Researcher: The binder covers a patch of helices and neighbouring loops on a Corynebacterium protein, the Wadjet protein JetD C-terminal domain-containing protein.

The target sequence is MSCTPTERHITYWGDLDAAGFAILNAVRAHFPHTTSLLMDTATVTEFQHLAVPDPGDGSAALTHLSTEEQRAYRLLFTACRLRIEQERIPFAHVNAVIHATLAAA

The starting antibody Fv is VH: QVQLVQSGAEVKKPGSSVKVSCKASGYTFTDYLIHWVRQAPGQGLEWMGWIDPEDDDTQYNEKFKGRVTITADKSTSTAYMELSSLRSEDTAVYYCARAKPGIDYWGQGTTVTVSS VL: DIQMTQSPSSLSASVGDRVTITCKASQNISDYLAWYQQKPGKAPKSLISSASTLRSGVPSRFSGSGSGTDFTLTISSLQPEDFATYFCQQYYGLTRTFGQGTKVEIK

Predicted structure:
């Protein structure tokens, strides 16, 4: 059984910033089954103390984000104008989320 | 021209609730946050919370946790702030304000008087 | 939570004076600071955003400076219509905090 490029599953984990959400949007435009890791409002809320100003422009319409990803994007750009670098998130937290995701599969 | 027009003054008894409205015009309502800020007589400005009308996401000042509810109605471009279990110290002028993320326009204010 | 401390709490000045108001944040807020003017019985009016950006229509005698924790609002030549209370506000992150205000009074 072959898989077309549009049926490929990708998990994307990027910076919580204008560029990161734009990349996720572009990837999902080509790979509709793309999921994101730690790009949600829960992550923004828990790790806002790690945030720094985002020089990026968050005004672009990103039509291939999920509802929860849209909420995180708007939170960062409408309320905050901040970014969170993915590498600043504690490794133990990342591992816990990965394990929880694999257990649910 | 951006306008935020608030509902009229209210007199309330302790223990009751008040709901103040803020009707927005002159811009796309869902593009901006609506904040609520109050000012007691002779006092400074106190932030109560904000709502994003696009997705109803909210953030509240911890001081008002459990007593304040901020809502928005996209169909009428109107935001609401409801404050419950009113006390005399809640007597204040209540303002709505538009922000992205900083406040750029303010409503005219709504005086709420809480007296027995 | 981010605390904002304004100084002075009040000042007396004459028309034509240079007035300086300071605002200090309890942590680094970058330039995510706004200044507001409020006259008695009126809603606040937005003067400055991003620490130093004047809003359209605000007279050029108003200026803002600072980044990080220390911020200044300056009125270069005070006019009769500038007697008011001034507030700073941080908008770094999810919450908002106003300074306690600075009342500028006629001497």
């Amino acid at each position: 059984m072959s898989c077309t490029p549009t049926e490929r599953h990708i998990t994307y984990w990027g910076d919580l910033d204008a560029a990161g959400f734009a990349i996720l949007n572009a990837v999902r435009a080509h790979f509709p089954h793309t999921t994101s890791l730690l790009m949600d409002t829960a992550t923004v809320t828990e790790f806002q103390h790690l945030a720094v100003p985002d020089p990026g422009d968050g005004s672009a319409a990103l039509t291939h984000l999920s509802t929860e990803e849209q909420r995180a994007y708007r939170l960062l750009f409408t309320a905050c104008r901040l970014r969170i670098e993915q590498e600043r998130i504690p490794f133990a937290h990342v591992n816990a989320v990965i394990h929880a995701t694999l257990a649910a599969a | 021209q951006v306008q935020l027009v608030q509902s009229g003054a209210e007199v309330k008894k302790p223990g009751s609730s008040v709901k103040v409205s803020c009707k927005a015009s002159g811009y796309t309502f869902t593009d901006y946050l609506i904040h609520w800020v109050r000012q007691a007589p002779g006092q400074g400005l106190e932030w109560m919370g904000w709502i994003d009308p696009e997705d109803d996401d909210t953030q509240y000042n911890e001081k008002f946790k459990g007593r304040v509810t901020i809502t928005a109605d996209k169909s009428t471009s109107t935001a609401y702030m409801e404050l419950s279990s009113l006390r005399s110290e809640d007597t204040a002028v209540y303002y709505c304000a538009r922000a992205k993320p900083g406040i750029d326009y303010w409503g005219q204010g709504t005086t709420v008087t809480v007296s027995s | 939570d981010i605390q904002m401390t304004q100084s002075p709490s009040s000042l007396s000045a004459s028309v034509g004076d240079r007035v300086t108001i300071t605002c200090k944040a309890s942590q680094n807020i970058s330039d995510y600071l706004a200044w507001y003017q409020q006259k008695p019985g009126k809603a606040p009016k937005s003067l400055i955003s991003s620490a130093s950006t004047l809003r359209s229509g605000v007279p050029s005698r108003f200026s803002g400076s600072g980044s990080g924790t220390d911020f200044t609002l300056t009125i270069s030549s005070l006019q009769p219509e500038d007697f008011a209370t001034y507030f700073c506000q941080q908008y770094y992150g999810l919450t908002r905090t106003f300074g306690q205000g600075t009342k500028v009074e006629i001497k």

Modeller: Every structure and binding outcome here is a computer prediction, with nothing measured. Numbering runs sequentially along each chain, without an antibody scheme.

Researcher: The first round changes heavy-chain Leu33 to Ser and light-chain Tyr92 to Ala. What happens?

Modeller: Leu33 rests on target Thr78 and Ala79, while Tyr92 lies against Pro53 and Leu82 and hydrogen-bonds to the Ala51 backbone. The pair is predicted to be very damaging. No reliable complex emerges, perhaps because both replacements remove nonpolar surface.

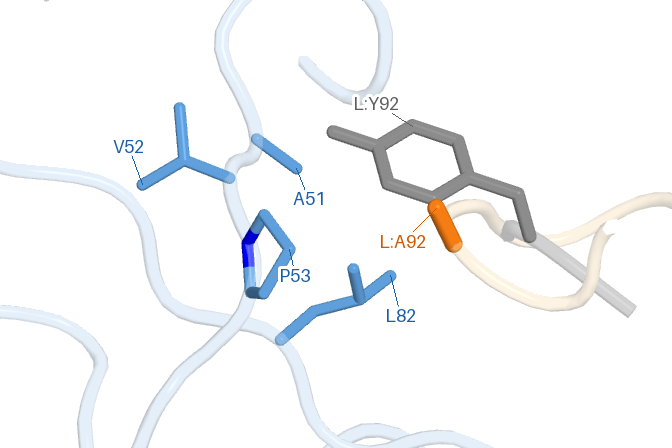
Light-chain Tyr92 to Ala near Ala51, Pro53 and Leu82, with the old side chain gray, the new orange and target residues blue. Each close-up shows one of several predicted models, with close polar atoms joined by dashes; only those that persist from model to model count as bonds in the text.

Researcher: What about heavy-chain Asp52 to Gly, with light-chain Tyr32 to Gly and Tyr91 to Phe?

Modeller: Asp52 forms a salt bridge with target Arg74. Tyr32 contacts Pro53, Arg81 and Leu82 and hydrogen-bonds to the Arg81 backbone, while Tyr91 grazes Ala79 and Cys80. Predicted affinity decreases sharply. The placement becomes uncertain, plausibly because glycine supplies neither the charge nor the ring.

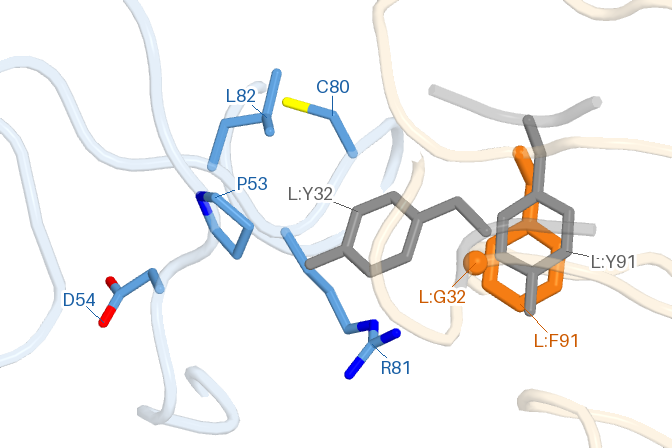
Light-chain Tyr32 to Gly and Tyr91 to Phe near target Pro53, Cys80, Arg81 and Leu82.

Researcher: And heavy-chain Lys100 to Arg with light-chain Tyr92 to Thr?

Modeller: Lys100 only brushes target Thr78, and Tyr92 covers Pro53 and Leu82. This is a large predicted loss, again without a dependable structure. Threonine may be too small to replace the ring.

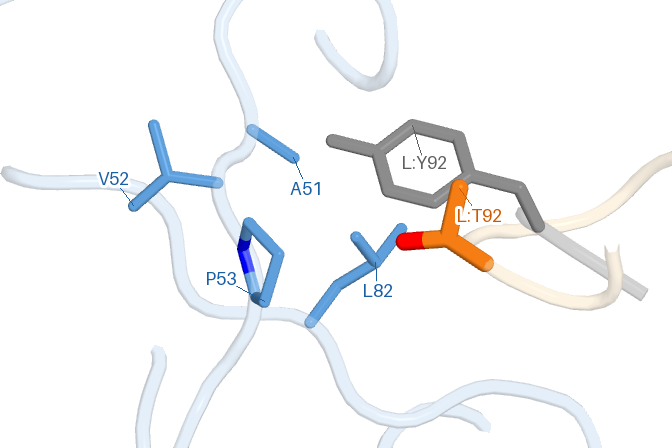
Light-chain Tyr92 to Thr near target Ala51, Pro53 and Leu82.

Researcher: How do heavy-chain Asp52 to Glu and Pro101 to Gly fare?

Modeller: Asp52 pairs with target Arg74, and Pro101, in CDR-H3, meets Ala79 and Arg81. The variant is predicted to bind worse. Glu52 hardly reaches Arg74, which pairs with heavy-chain Asp55 instead and loses its hydrogen bond to the heavy-chain Thr30 backbone. Gly101 merely skims Thr78. Glutamate may be too long, or the loop too flexible.

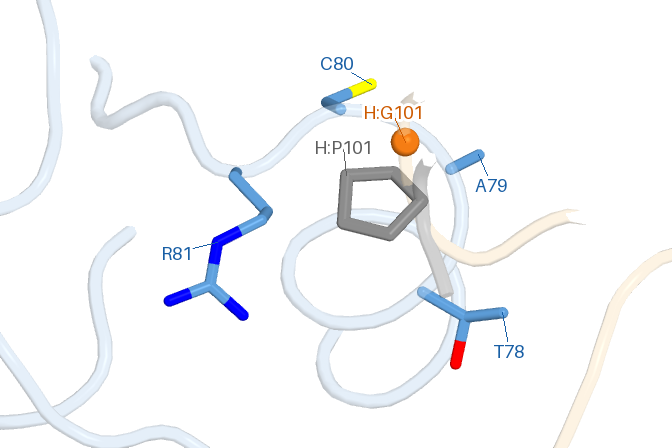
Heavy-chain Pro101 to Gly near target Thr78, Ala79 and Arg81.

Researcher: Next come heavy-chain Thr30 to Asp and Asp57 to Arg.

Modeller: Thr30 has that backbone bond to target Arg74, and Asp57 sits at the edge of Leu75. Together the mutations are predicted to be very harmful. No trustworthy arrangement appears, though repulsion between Arg57 and target Arg71 is one possible cause.

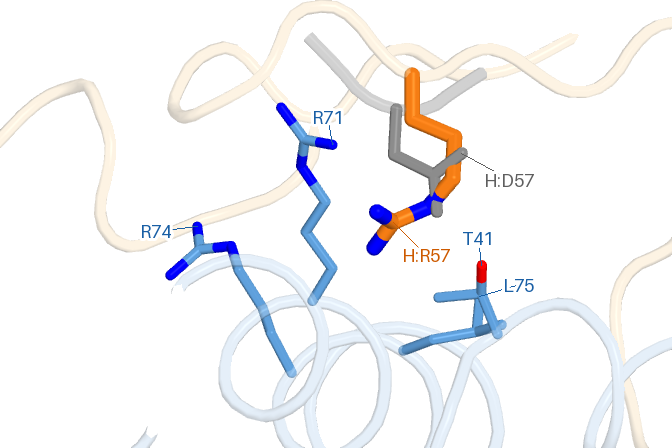
Heavy-chain Asp57 to Arg near target Arg71, Arg74 and Leu75.

Researcher: What of heavy-chain Asp31 to Gln and light-chain Tyr32 to Arg?

Modeller: Asp31 scarcely meets target Thr78, whereas Tyr32 spans Pro53, Arg81 and Leu82. This design is predicted to bind far worse. Its position is unresolved, but trading a ring for a positive charge beside Arg81 could explain the drop.

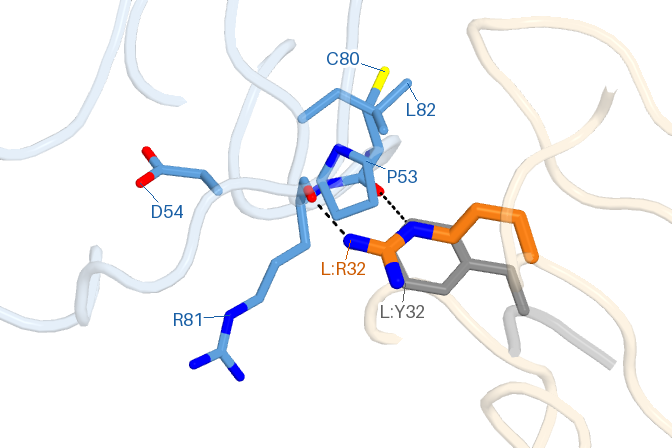
Light-chain Tyr32 to Arg near target Pro53, Arg81 and Leu82.

Researcher: Consider heavy-chain Asp57 to Tyr with light-chain Leu94 to Tyr.

Modeller: Asp57 grazes target Leu75, and Leu94, in CDR-L3, sits among Gln48, Leu75 and Cys80. Predicted affinity increases, so this becomes the working design. Tyr57 lies against Arg71 and Leu75, and heavy-chain Asp55 gains a salt bridge to Arg71. Tyr94 keeps leucine's contacts and hydrogen-bonds to the Val44 backbone. Either ring may fill spare room.

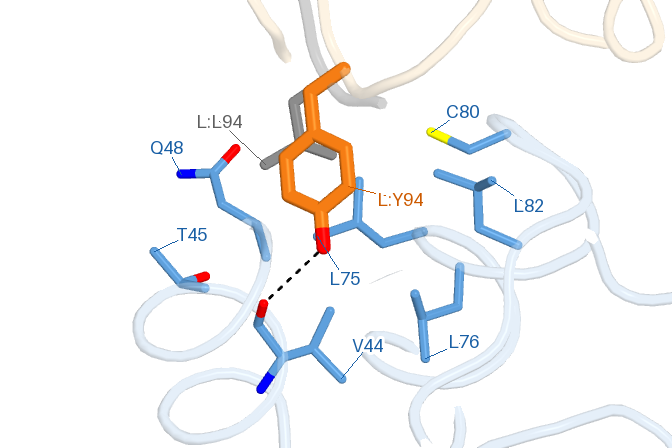
Light-chain Leu94 to Tyr near target Val44, Gln48, Leu75 and Cys80.

Researcher: Then heavy-chain Tyr57 to Asp, with light-chain Tyr92 to Trp and Tyr94 to Phe?

Modeller: Tyr57 covers target Arg71 and Leu75. Tyr92 and Tyr94 contact their nonpolar patches and bond to the Ala51 and Val44 backbones, respectively. The combination is predicted to be advantageous, and all three carry forward. Trp92 spreads over Val52, Pro53 and Leu82, and Phe94 touches Val44, Gln48, Leu75 and Cys80. Both hydrogen bonds disappear and Asp57 has little contact, suggesting that nonpolar fit on the light-chain side more than compensates.

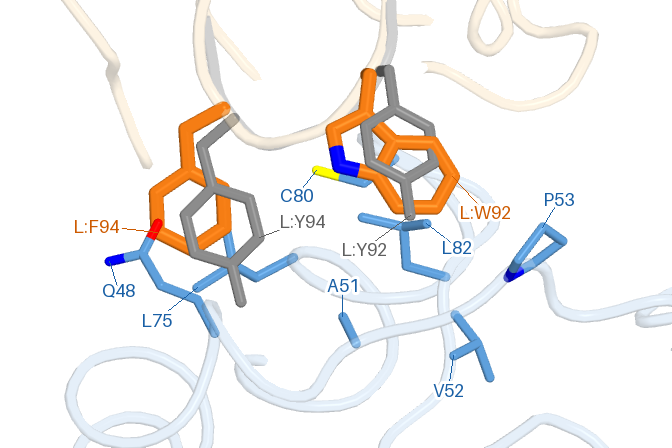
Light-chain Tyr94 to Phe and Tyr92 to Trp near target Gln48, Val52, Pro53, Leu75 and Leu82.

Researcher: What follows from light-chain Tyr91 to Val and Phe94 to His?

Modeller: Tyr91 just reaches target Cys80, and Phe94 nestles between Val44, Gln48, Leu75 and Cys80. A steep loss is predicted. Val91 makes no lasting contact, while His94 hydrogen-bonds to Gln48 and the Leu75 backbone. Those bonds may not repay burying a polar ring, or Tyr91 may support the loop.

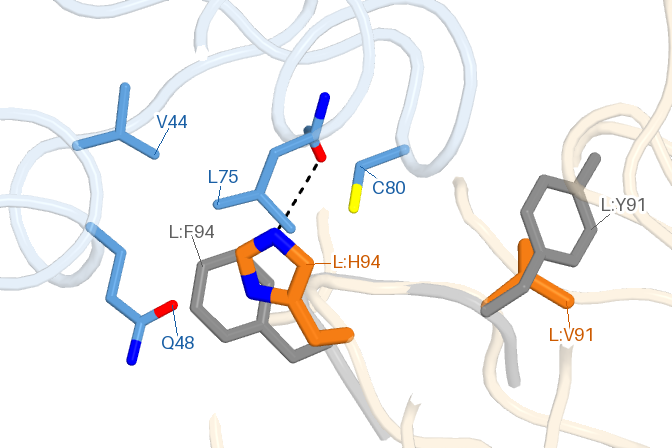
Light-chain Phe94 to His and Tyr91 to Val near target Val44, Gln48, Leu75 and Cys80.

Researcher: How about heavy-chain Leu33 to Phe and Asp55 to Phe?

Modeller: Leu33 now rests on target Ala79 alone, and Asp55 contacts Arg71, with a backbone hydrogen bond. The pair is predicted to be helpful and joins the working design. Phe33 reaches Arg74, Thr78 and Ala79, while Phe55 lies along Thr67, Gln70, Arg71 and Arg74. Heavy-chain Asp57 gains a salt bridge to Arg71. Aromatic faces can stack against arginine, which probably suits this helix.

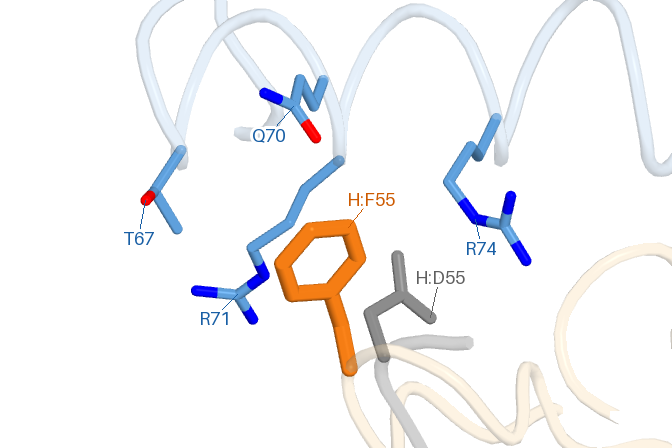
Heavy-chain Asp55 to Phe near target Thr67, Gln70, Arg71 and Arg74.

Researcher: And heavy-chain Phe33 to Ile, Asp52 to Asn and Pro101 to Leu?

Modeller: Phe33 and Asp52 both engage target Arg74, and Pro101 now meets Cys80 and Arg81. Predicted affinity decreases greatly. Leu101 keeps those contacts, but Ile33 retains only Thr78 and Ala79, and neutral Asn52 loses the salt bridge. Although heavy-chain Glu54 forms one instead, the reduced hold on Arg74 is a likely cause.

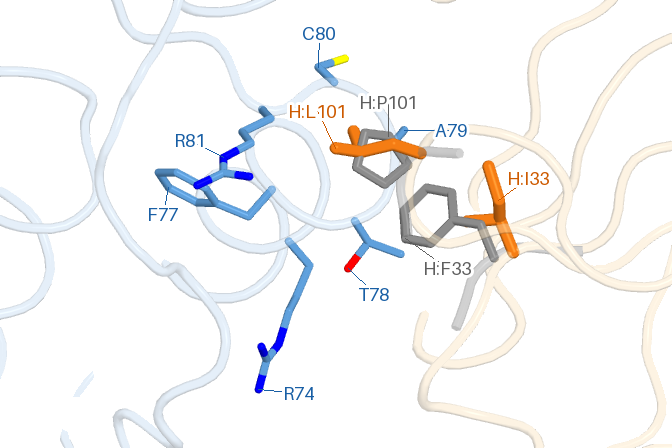
Heavy-chain Pro101 to Leu and Phe33 to Ile near target Arg74, Ala79, Cys80 and Arg81.

Researcher: This round has heavy-chain Phe33 to Leu and Phe55 to Asp, plus light-chain Phe94 to Leu.

Modeller: The heavy-chain rings flank target Arg74, and Phe94 contacts Gln48, Leu75 and Cys80. Restoring the starting residues is predicted to be very damaging. Leu33 loses Arg74 and Asp55 keeps only Arg71. Leu94 retains its neighbours and adds Thr45, so the contacts point more towards the heavy-chain mutations.

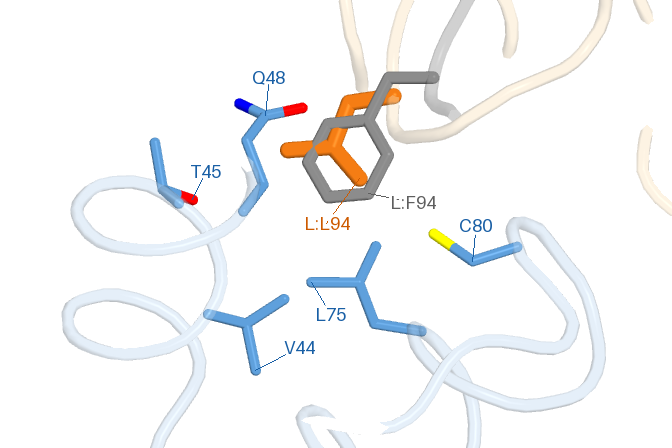
Light-chain Phe94 to Leu near target Thr45, Gln48, Leu75 and Cys80.

Researcher: What about heavy-chain Asp52 to Gly with light-chain Gly93 to Phe?

Modeller: Asp52 holds target Arg74, while Gly93 lightly brushes Cys80 and Leu82. The result is a large predicted loss. Phe93 reaches Gln48, Ala51, Cys80 and Leu82, but light-chain Phe94 loses Gln48 and Gly52 has no stable contact. The missing salt bridge may dominate, or the new ring may crowd its neighbour.

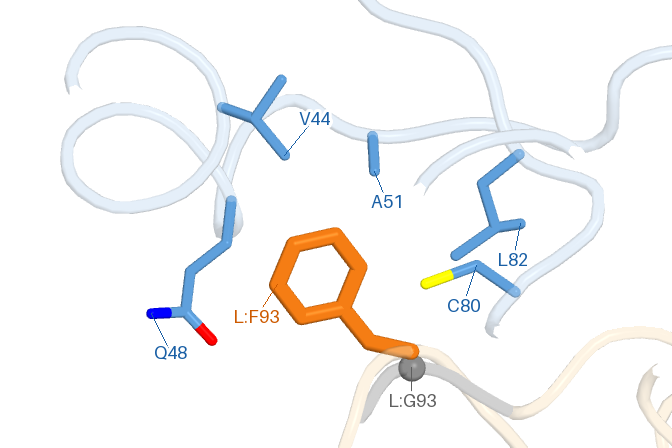
Light-chain Gly93 to Phe near target Gln48, Ala51, Cys80 and Leu82.

Researcher: Take heavy-chain Thr30 to Glu and Trp50 to Ile, with light-chain Tyr32 to Asp.

Modeller: Thr30 bonds to target Arg74, Trp50 covers Leu75 and Ala79, and Tyr32 spans Pro53, Arg81 and Leu82. The variant is predicted to bind much worse. Glu30 preserves the backbone bond, but Ile50 only grazes Ala79, and Asp32 finds no lasting partner despite nearby Arg81. Losing two aromatic surfaces probably matters most.

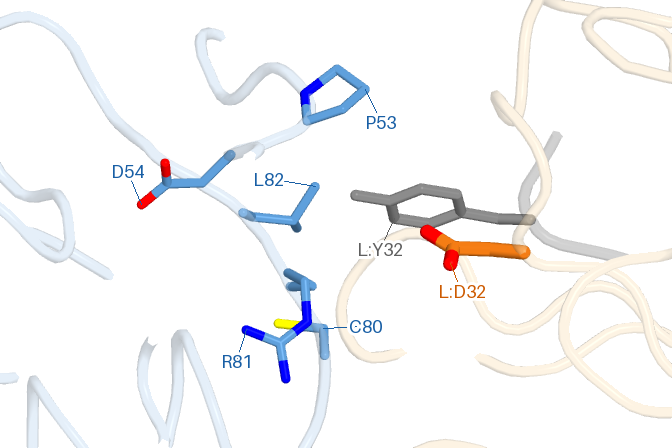
Light-chain Tyr32 to Asp near target Pro53, Arg81 and Leu82.

Researcher: And heavy-chain Gly102 to Glu with light-chain Trp92 to Tyr?

Modeller: Gly102 has no regular target contact, and Trp92 covers Val52, Pro53 and Leu82. The pair is predicted to be tolerated, with essentially no change, so the working design stays. Glu102 forms a salt bridge with Arg81, while Tyr92 keeps only Pro53. The effects may cancel, or both may be small.

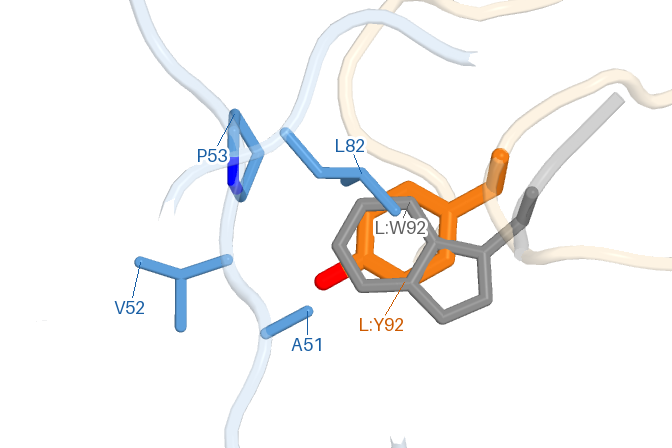
Light-chain Trp92 to Tyr near target Val52, Pro53 and Leu82.

Researcher: Which design is best overall?

Modeller: The one carrying heavy-chain Leu33 to Phe and Asp55 to Phe, with light-chain Tyr92 to Trp and Leu94 to Phe. It is predicted to bind far better than the start, with a confidently modelled interface.

Its sequence is VH: QVQLVQSGAEVKKPGSSVKVSCKASGYTFTDYFIHWVRQAPGQGLEWMGWIDPEFDDTQYNEKFKGRVTITADKSTSTAYMELSSLRSEDTAVYYCARAKPGIDYWGQGTTVTVSS VL: DIQMTQSPSSLSASVGDRVTITCKASQNISDYLAWYQQKPGKAPKSLISSASTLRSGVPSRFSGSGSGTDFTLTISSLQPEDFATYFCQQYWGFTRTFGQGTKVEIK

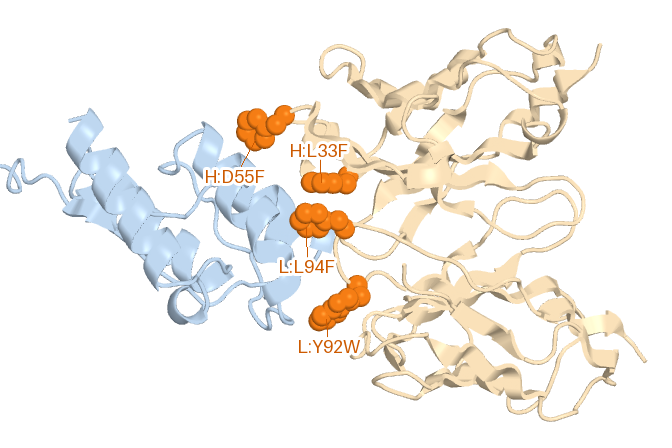
The whole final complex, with the target pale blue, the binder pale orange and side chains that differ from the start as orange spheres.

Researcher: What does this target want from a binder?

Modeller: Every round combines mutations, so individual roles are inferred. On the heavy chain, the predictions favor Phe33 and Phe55 around target Arg74, a short acid there from Asp52, Asp57 beside Arg71, and Trp50 over Leu75 and Ala79. On the light chain, they favor Tyr32 against Arg81, a large ring at 92 over Pro53, and Phe94 between Gln48, Leu75 and Cys80. They weigh against replacing heavy-chain Asp52, shrinking these rings, or putting a charge at light-chain 32 or histidine at light-chain 94.